Nanobody variants against a cupin domain protein

The target is an (S)-ureidoglycine aminohydrolase cupin domain-containing protein from Pseudomonadota.

Target sequence: MPALHLLADRCQPTDQYRLPAEKRLEGDPLQSLWLDYEDGSGVFAVGHWHSEVGKWRVNYTEEEYCQILEGVSLVTDDQGHATRLGPGSSFVVPRGFQGTWEVLEPTLKRFVVYEAKGG

Starting nanobody, numbered sequentially along the chain as the target is: QVQLQESGGGLVQPGGSLRLSCAASGFTVGNFWMSWVRQAPGEGREWVSSIARYSDTTYYADSVKGRFTIARDNVKNTLYLLMDSLKSDDTAVYYCARTRYTNSGYFYLYWGQGTQVTVSS

Folding the sequences together gives this model.
């Protein structure tokens, strides 16, 4: 019988990593990930993510709901339209989005991702 | 339960070739992003290659592009890394990982035990 999954406090990250050089545009920010829930199929996941100051290229293959909890980021699309995101911002990055993510102040976000089968 | 088991490592001379295998159980390799990652002694982990879920789209680090080929066999539920033109800089423990591709890159939730590749004359 499945039970509710309460999202965990962020004591210990699931993973920490730095960006590959080919994606990195500014800085060398440490990324931290808390994966709080992943369904059995792996297409649905919920968690938290934190990044130090930096800037990198993004290319989303998943639908991602985001809520910024701390910090300030600037996300720019492939047409040059920039959106400033701070605490309380809630948004979706749709599958296929390409652009840049710049962290201006260390950013913590809550996320939900969904990656449907291709086609 | 998810399990990954790498094999096929060994000692080779520069210019040699190896094929690494990663037998997976508890999930279907075609339904997930799969990656090869390596770690040399005293170094951090280095992403090597990935193959996208649901497609045959492949990705390579610049350091291995043109020399390494990632592939999978959904019938045998196995991931491969074909390594040609090996160099001493390729010496590392190679890990197979089930991964998710995110806004900041890959992250690796399930790892195998690793297989040692040593390239020396």
């Amino acid at each position: 019988m499945p039970a509710l999954h309460l999202l965990a406090d962020r004591c210990q990250p699931t993973d920490q990593y730095r960006l590959p050089a080919e994606k990195r545009l500014e800085g060398d920010p440490l990324q931290s990930l808390w994966l709080d829930y992943e369904d059995g199929s792996g297409v649905f996941a919920v968690g938290h993510w934190h990044s130090e100051v930096g800037k990198w290229r993004v290319n989303y293959t998943e639908e991602e709901y985001c809520q910024i909890l701390e910090g300030v980021s600037l996300v720019t699309d492939d047409q040059g339209h920039a959106t400033r995101l701070g605490p309380g911002s809630s948004f979706v990055v749709p599958r296929g989005f390409q652009g840049t993510w710049e962290v201006l102040e260390p950013t913590l976000k809550r996320f939900v991702v969904y990656e449907a089968k291709g086609g | 339960q998810v399990q990954l088991q790498e094999s096929g490592g060994g000692l080779v001379q520069p210019g040699g070739s190896l094929r690494l295998s990663c037998a997976a159980s508890g999930f279907t390799v075609g339904n997930f992003w799969m990656s090869w990652v390596r770690q040399a002694p005293g170094e951090g982990r280095e992403w090597v290659s990935s193959i996208a879920r649901y497609s045959d789209t492949t990705y390579y680090a610049d350091s291995v592009k043109g020399r390494f080929t990632i592939a999978r066999d959904n019938v045998k539920n196995t991931l491969y890394l074909l390594m040609d033109s090996l160099k001493s800089d390729d010496t590392a423990v190679y890990y197979c990982a089930r991964t998710r591709y995110t806004n900041s890159g890959y992250f690796y939730l399930y790892w195998g035990q690793g297989t040692q590749v040593t390239v020396s004359s």

All structures and changes in binding described here are computed predictions, and none has been checked by experiment.

1. What does Y108L, in the binder's CDR3, do to the starting design? Prediction: The variant is a better predicted binder and becomes the baseline. Tyr108 only grazes target Asp15, whereas Leu108 makes a backbone hydrogen bond to it. Binder Phe107 also gains contact with that aspartate, and binder Arg53 bonds to the backbone of target Ser41. Since leucine bonds through its main chain, the smaller side chain probably helps by letting the loop settle.

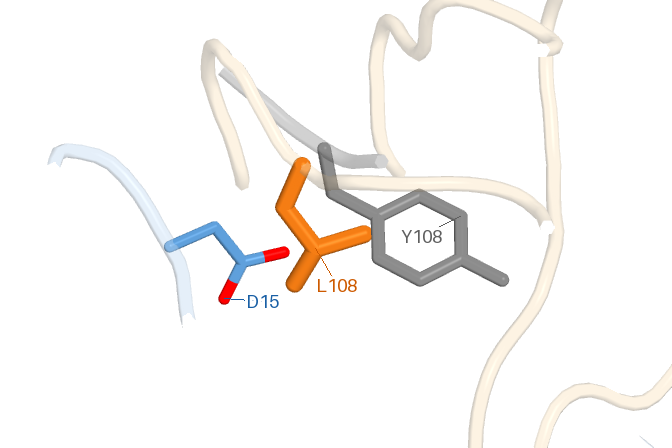
Y108L beside target Asp15, with the old side chain gray, the new one orange and the target blue. Each close-up shows one of several predicted models, with close polar atoms joined by dashes; only those that persist from model to model count as bonds in the text.

2. How does L109F, at the next CDR3 position, compare with the baseline? Prediction: Predicted affinity is lower, so Leu109 stays. Leucine rests against target Leu35, and phenylalanine reaches target Leu33 as well. However, binder Arg53 and Ser104 lose hydrogen bonds to target Ser41 and Gln31, respectively, and binder Phe107 leaves target Asp15. The larger ring may win its extra contact by displacing other parts of the interface.

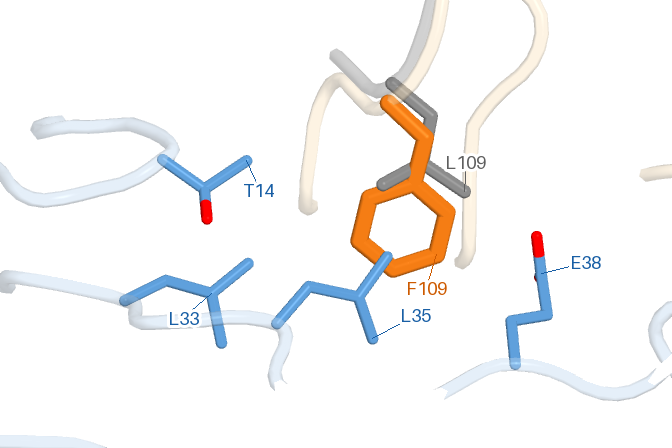
L109F with target Thr14, Leu33, Leu35 and Glu38.

3. What happens with Y54K in CDR2? Prediction: This variant is far less likely to bind, by the model, and is set aside. Tyr54 lies against target Ala116 and Lys117, but with lysine there the nanobody cannot be placed reliably. A plausible reason is that the mutation removes a flat packing surface and brings a positive charge next to the target's own lysine.

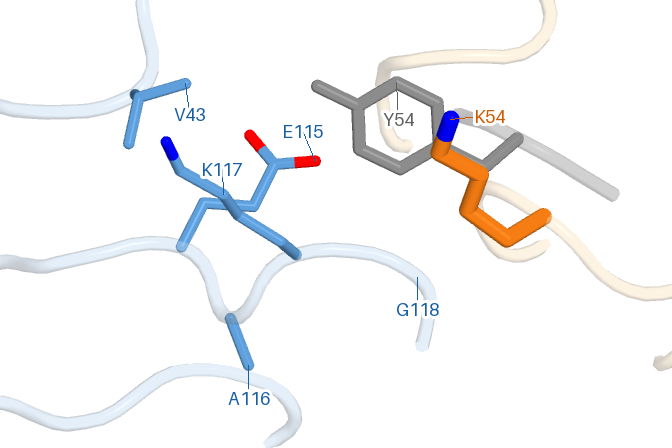
Y54K with target Val43, Glu115, Ala116 and Lys117.

4. What is the effect of R53N/Y54W/Y101L, spanning CDR2 and CDR3? Prediction: The result is a far poorer predicted binder, and the baseline stands. In the baseline, binder Arg53 forms a salt bridge with target Glu115 and bonds to the backbone of target Ser41 and Gly42. Binder Tyr54 meets target Ala116 and Lys117, and binder Tyr101 hydrogen-bonds to target Lys23. The variant has no dependable modelled position. Losing the charge and the hydroxyls, or enlarging the ring, could each contribute.

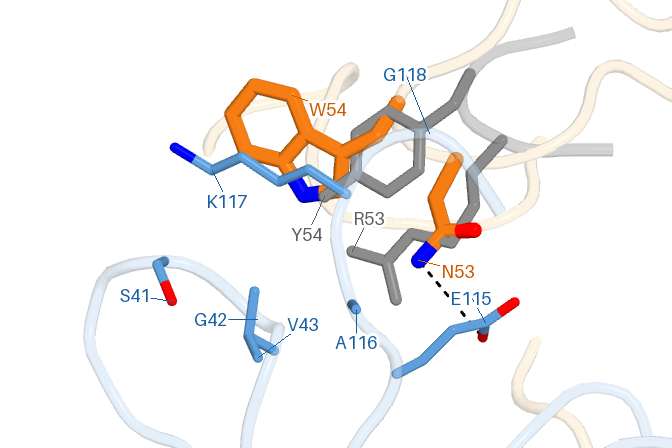
R53N and Y54W with target Ser41, Gly42, Glu115 and Lys117.

5. How does the binder respond to T102D in CDR3? Prediction: It is inferior by the score, and Thr102 is kept. Threonine makes only glancing contact with target Tyr17 and Lys23, and the aspartate variant's placement is uncertain, so the contacts do not explain the loss. A new negative charge may be costly near the target's acidic residues.

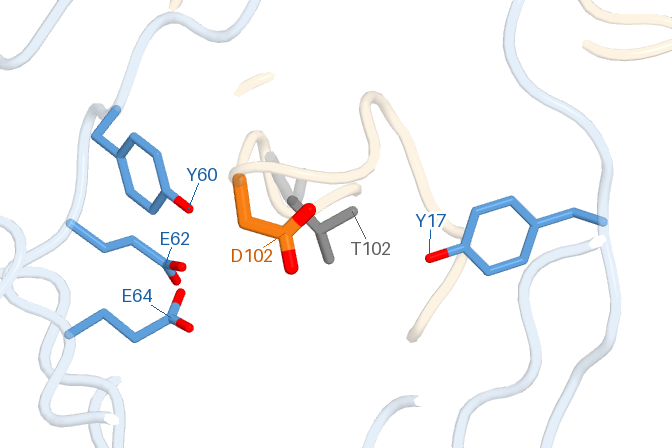
T102D with target Tyr17, Tyr60, Glu62 and Glu64.

6. What follows from R53S/Y54R/L109G, in CDR2 and CDR3? Prediction: Predicted affinity is much lower, and none of these mutations is retained. No convincing complex emerges. Serine cannot replace the salt bridge from binder Arg53 to target Glu115, Arg54 would put positive charge by target Lys117, and Gly109 has no side chain to cover target Leu35. Any of these could be harmful, and the variant does not separate them.

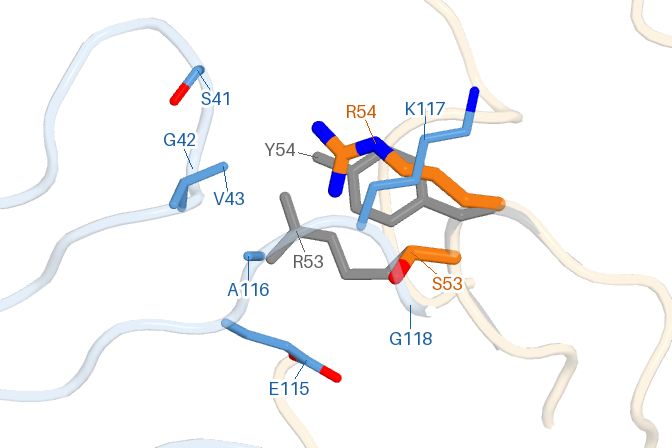
R53S and Y54R laid onto the baseline's pose, with target Ser41, Gly42, Glu115 and Lys117.

7. Where does Y54P/F107D/L109D, in the same loops, rank? Prediction: It is far inferior by the score, leaving the baseline unchanged. Binder Phe107 lies against target Asp15, Tyr17 and Leu33, and binder Leu109 against target Leu35. Aspartates would bring negative charge to this largely nonpolar patch, while proline removes the aromatic ring beside target Ala116 and Lys117. These are likely costs only, as the model finds no trustworthy arrangement for the variant.

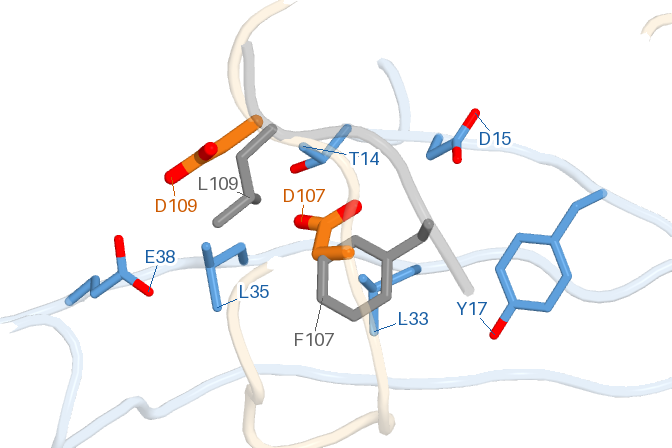
F107D and L109D laid onto the baseline's pose, with target Asp15, Tyr17, Leu33 and Leu35.

8. What does F107A do on its own in CDR3? Prediction: The variant is a far better predicted binder and becomes the baseline. Alanine keeps the contacts with target Tyr17 and Leu33 and gives up the one with target Asp15. Binder Thr102 now packs against target Tyr17, and binder Tyr106 against target Pro20, suggesting that the bulky ring keeps the loop from seating closely. The gain comes even though binder Trp33 loses target Thr61 and Glu115, and binder Arg53 loses its bond to target Ser41.

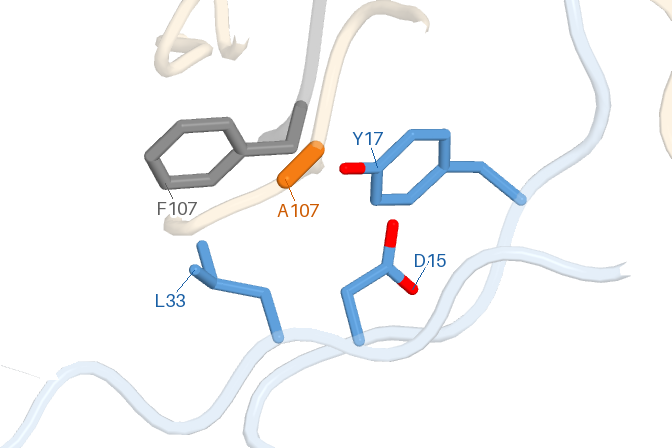
F107A with target Asp15, Tyr17 and Leu33.

9. How does S104Y, in the middle of CDR3, fare? Prediction: By the model, it is much less likely to bind, so Ser104 stays. Serine hydrogen-bonds to target Tyr17, Gln31 and Trp49 and nestles against target Trp56. Tyrosine keeps none of this and merely brushes target Leu19. Binder Thr102 and Ala107 also lose packing against target Tyr17 and Leu33, respectively. Although tyrosine has a hydroxyl too, it is probably too large for the polar niche that serine fills.

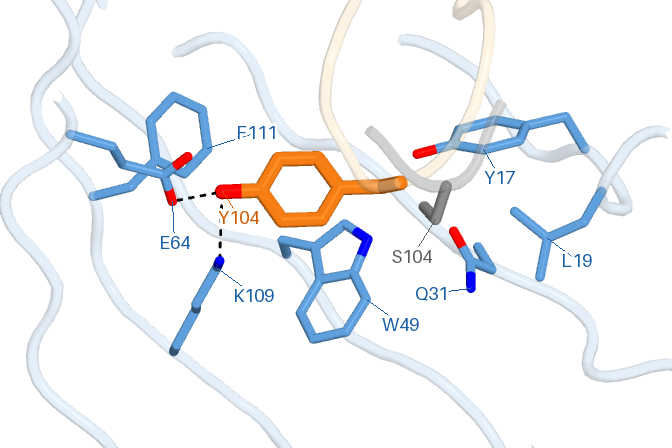
S104Y with target Tyr17, Leu19, Gln31 and Trp49.

10. What about S104M at the same position? Prediction: This is a poorer predicted binder, and the baseline holds. Methionine lies along target Trp56, Val58, Asn59 and Tyr60 but makes none of serine's hydrogen bonds. Binder Thr102 also loses its bond to target Tyr17, and binder Asn103 its packing against target Tyr60. The added nonpolar contact apparently fails to repay the disrupted polar network.

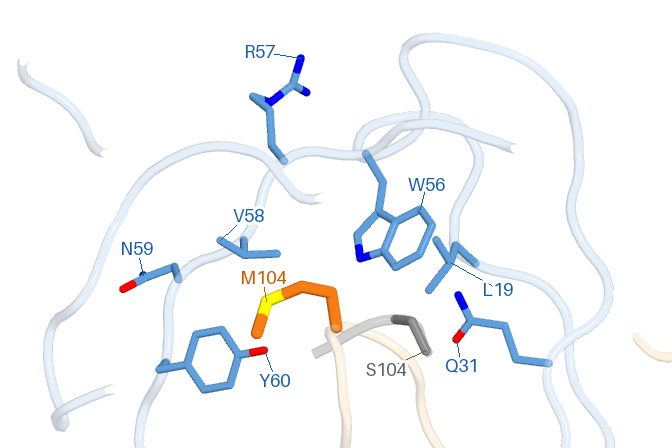
S104M with target Gln31, Trp56, Val58, Asn59 and Tyr60.

11. What comes of Y54F/S104G/Y106F, across CDR2 and CDR3? Prediction: Predicted affinity is higher, and the whole set enters the baseline. Phe54 extends its position's contact from target Lys117 to target Val43 and Ala116. Gly104 trades serine's network for a backbone hydrogen bond to target Lys23, while Phe106 leaves target Pro20 and only skims target Asp15 and Tyr17. Binder Trp33 regains target Thr61 and Glu115. Broader packing by CDR1 and CDR2 may outweigh the losses, but no single mutation can be credited.

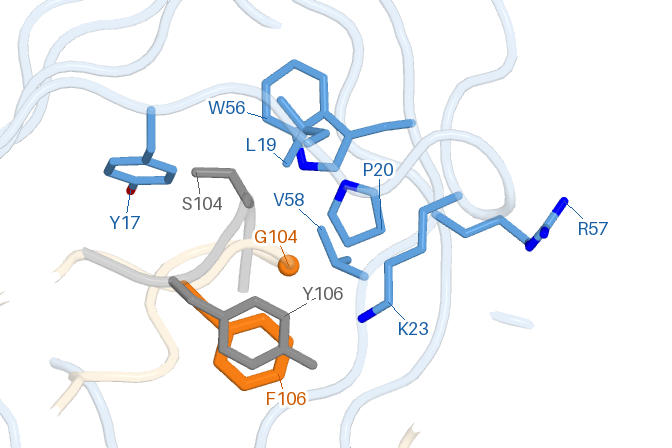
S104G and Y106F with target Tyr17, Pro20, Lys23 and Trp56.

12. How does Y101K in CDR3 affect the design? Prediction: Predicted affinity is about the same, and the baseline keeps Tyr101. Tyrosine hydrogen-bonds to target Lys23 and Asn59 and rests against target Asn59 and Thr61, whereas lysine bonds only to the Asn59 backbone. Elsewhere, binder Thr102 gains a bond to target Tyr17, binder Asn103 loses its bond to target Tyr60, and binder Arg100 leaves target Leu35. The exchanges seem to balance.

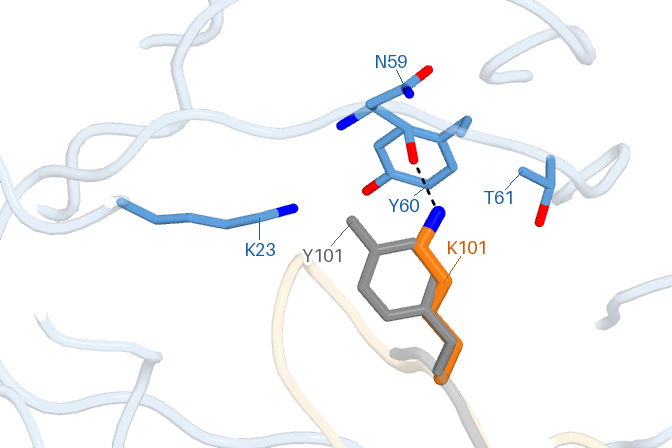
Y101K with target Lys23, Asn59, Tyr60 and Thr61.

13. What does F54G/R100G/L108F, in CDR2 and CDR3, produce? Prediction: It gives a much poorer predicted binder and is dropped. The glycines remove both the ring lying against target Val43, Ala116 and Lys117 and the arginine that forms salt bridges with target Glu38 and Glu62. Phe108 returns an aromatic ring to the position beside target Asp15. With no reliable structure for the variant, the loss cannot be divided among these changes.

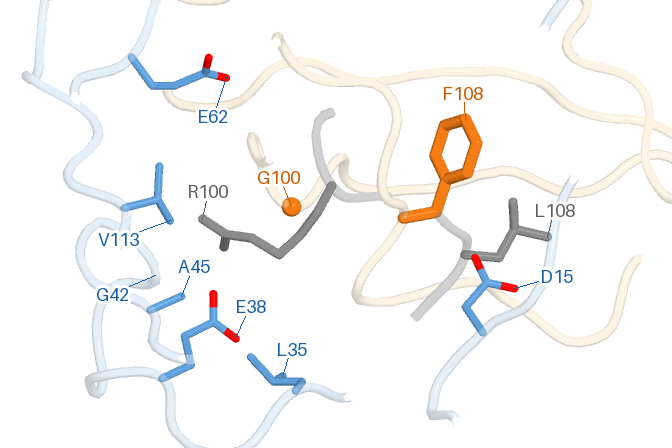
R100G and L108F with target Asp15, Leu35, Glu38 and Glu62.

14. How does W33K/R98K/R100Y, in CDR1 and CDR3, compare? Prediction: By the score it is far inferior, so the baseline remains. The nanobody docks differently. Lys33 scarcely reaches the target, whereas tryptophan contacts target Thr61 and bonds to target Glu115. Lys98 pairs with target Asp15 in place of Glu38, and Tyr100 lies against target Tyr17, without arginine's salt bridges to target Glu38 and Glu62. Those baseline contacts may together set the binder's orientation.

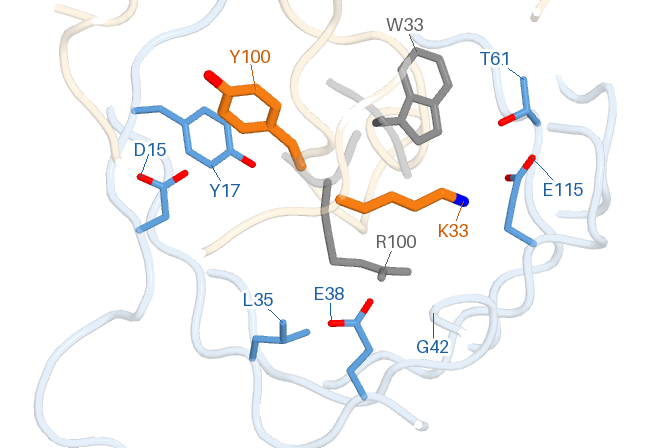
R100Y and W33K with target Tyr17, Glu38, Gly42, Thr61 and Glu115.

15. What happens with R98N alone, at the start of CDR3? Prediction: Binding is far less likely, by the model, and Arg98 is retained. Arginine forms a salt bridge with target Glu38, which the shorter, neutral asparagine cannot do, and the variant has no well-defined placement. This suggests that the charge pair is an important anchor.

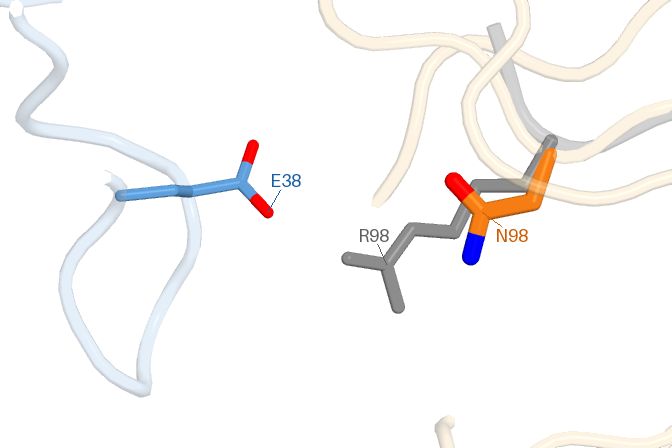
R98N laid onto the baseline's pose, with target Glu38.

16. What is the effect of F106P in CDR3? Prediction: Predicted affinity is much lower, so Phe106 stays. Phenylalanine touches target Asp15 and Tyr17 only lightly. Proline packs against target Pro20, and binder Asn103 gains target Trp101, but binder Tyr101 loses its hold on target Asn59 and Thr61. Proline restricts the backbone and may reshape the loop, so even a position with little contact can matter.

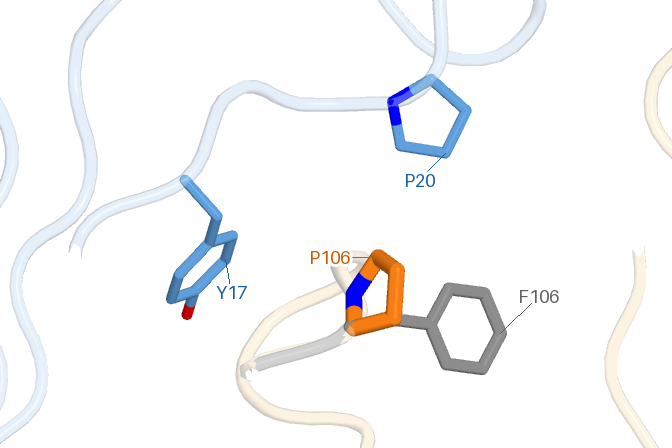
F106P with target Tyr17 and Pro20.

17. Where does F32N/Y101K/G104S, in CDR1 and CDR3, rank? Prediction: It is superior by the score and becomes the baseline. Asn32 has no lasting target contact, whereas phenylalanine rests on target Ser41 and Gly42. Lys101 gives up target Lys23 but bonds to the backbone of target Asn59 and touches target Thr61. Ser104 recovers its hydrogen bonds to target Tyr17, Gln31 and Trp49, while binder Thr102 and Asn103 gain bonds to target Tyr17 and Trp49, respectively. The restored network is a plausible contributor, though its effect is not isolated.

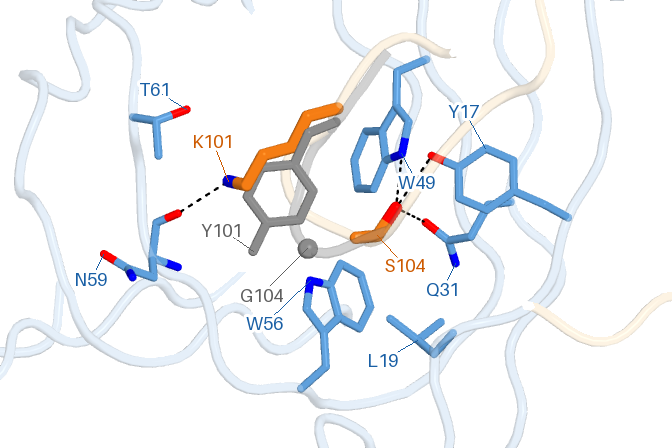
G104S and Y101K with target Tyr17, Gln31, Trp49, Asn59 and Thr61.

18. What does R98K do by itself in CDR3? Prediction: The variant is about equally likely to bind, by the model, and the baseline keeps Arg98. Lysine preserves the salt bridge to target Glu38. Set beside R98N, this suggests that a positive charge with enough reach is what counts. It also points to W33K, R100Y or the combination as the problem in variant 14, although that baseline differs.

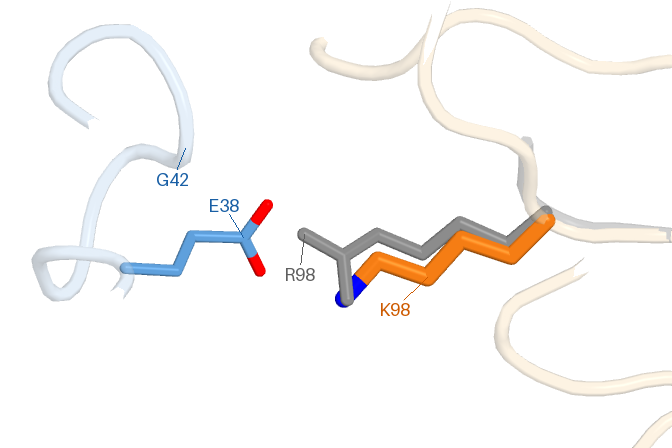
R98K with target Glu38 and Gly42.

The best design overall is variant 17, a far better predicted binder than the start, with a confidently modelled interface. It carries F32N/Y54F/Y101K/Y106F/F107A/Y108L, and position 104 has returned to its original serine.

Final sequence: QVQLQESGGGLVQPGGSLRLSCAASGFTVGNNWMSWVRQAPGEGREWVSSIARFSDTTYYADSVKGRFTIARDNVKNTLYLLMDSLKSDDTAVYYCARTRKTNSGFALLYWGQGTQVTVSS

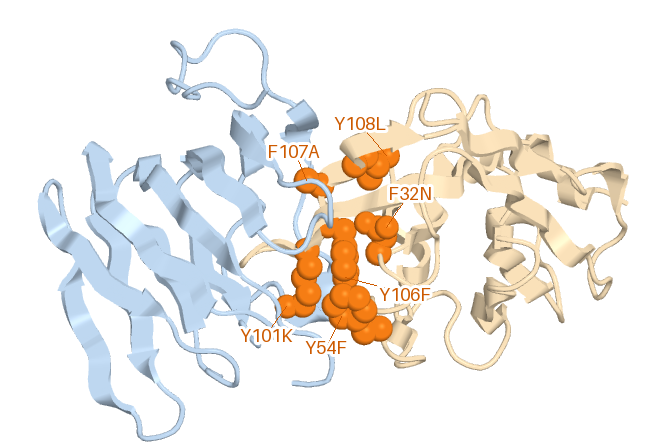
The whole final complex, with the target pale blue, the binder pale orange and the side chains that differ from the start as orange spheres.

Against this target, the predictions favor positive side chains facing its glutamates. Binder position 98 takes arginine or lysine to pair with target Glu38. Binder Arg100 joins that pairing, and binder Arg53 and Trp33 engage target Glu115, although these residues are tested only in combinations. At binder position 54, the favored side chain is phenylalanine or tyrosine, lying against target Lys117.

Further along CDR3, the predictions favor a close fit over bulk. Small polar residues, binder Thr102, Asn103 and Ser104, supply hydrogen bonds around target Tyr17, Gln31 and Trp49, with glycine at 104 tolerated in one combination. Binder Ala107 and Leu109 cover target Tyr17, Leu33 and Leu35, and binder Leu108 offers its backbone to target Asp15. Binder position 101 accepts tyrosine or lysine.

The predictions disfavor lysine at binder position 54, loss of charge at 98, aspartate at 102, large side chains at 104, proline at 106 and aromatic rings at 107 to 109.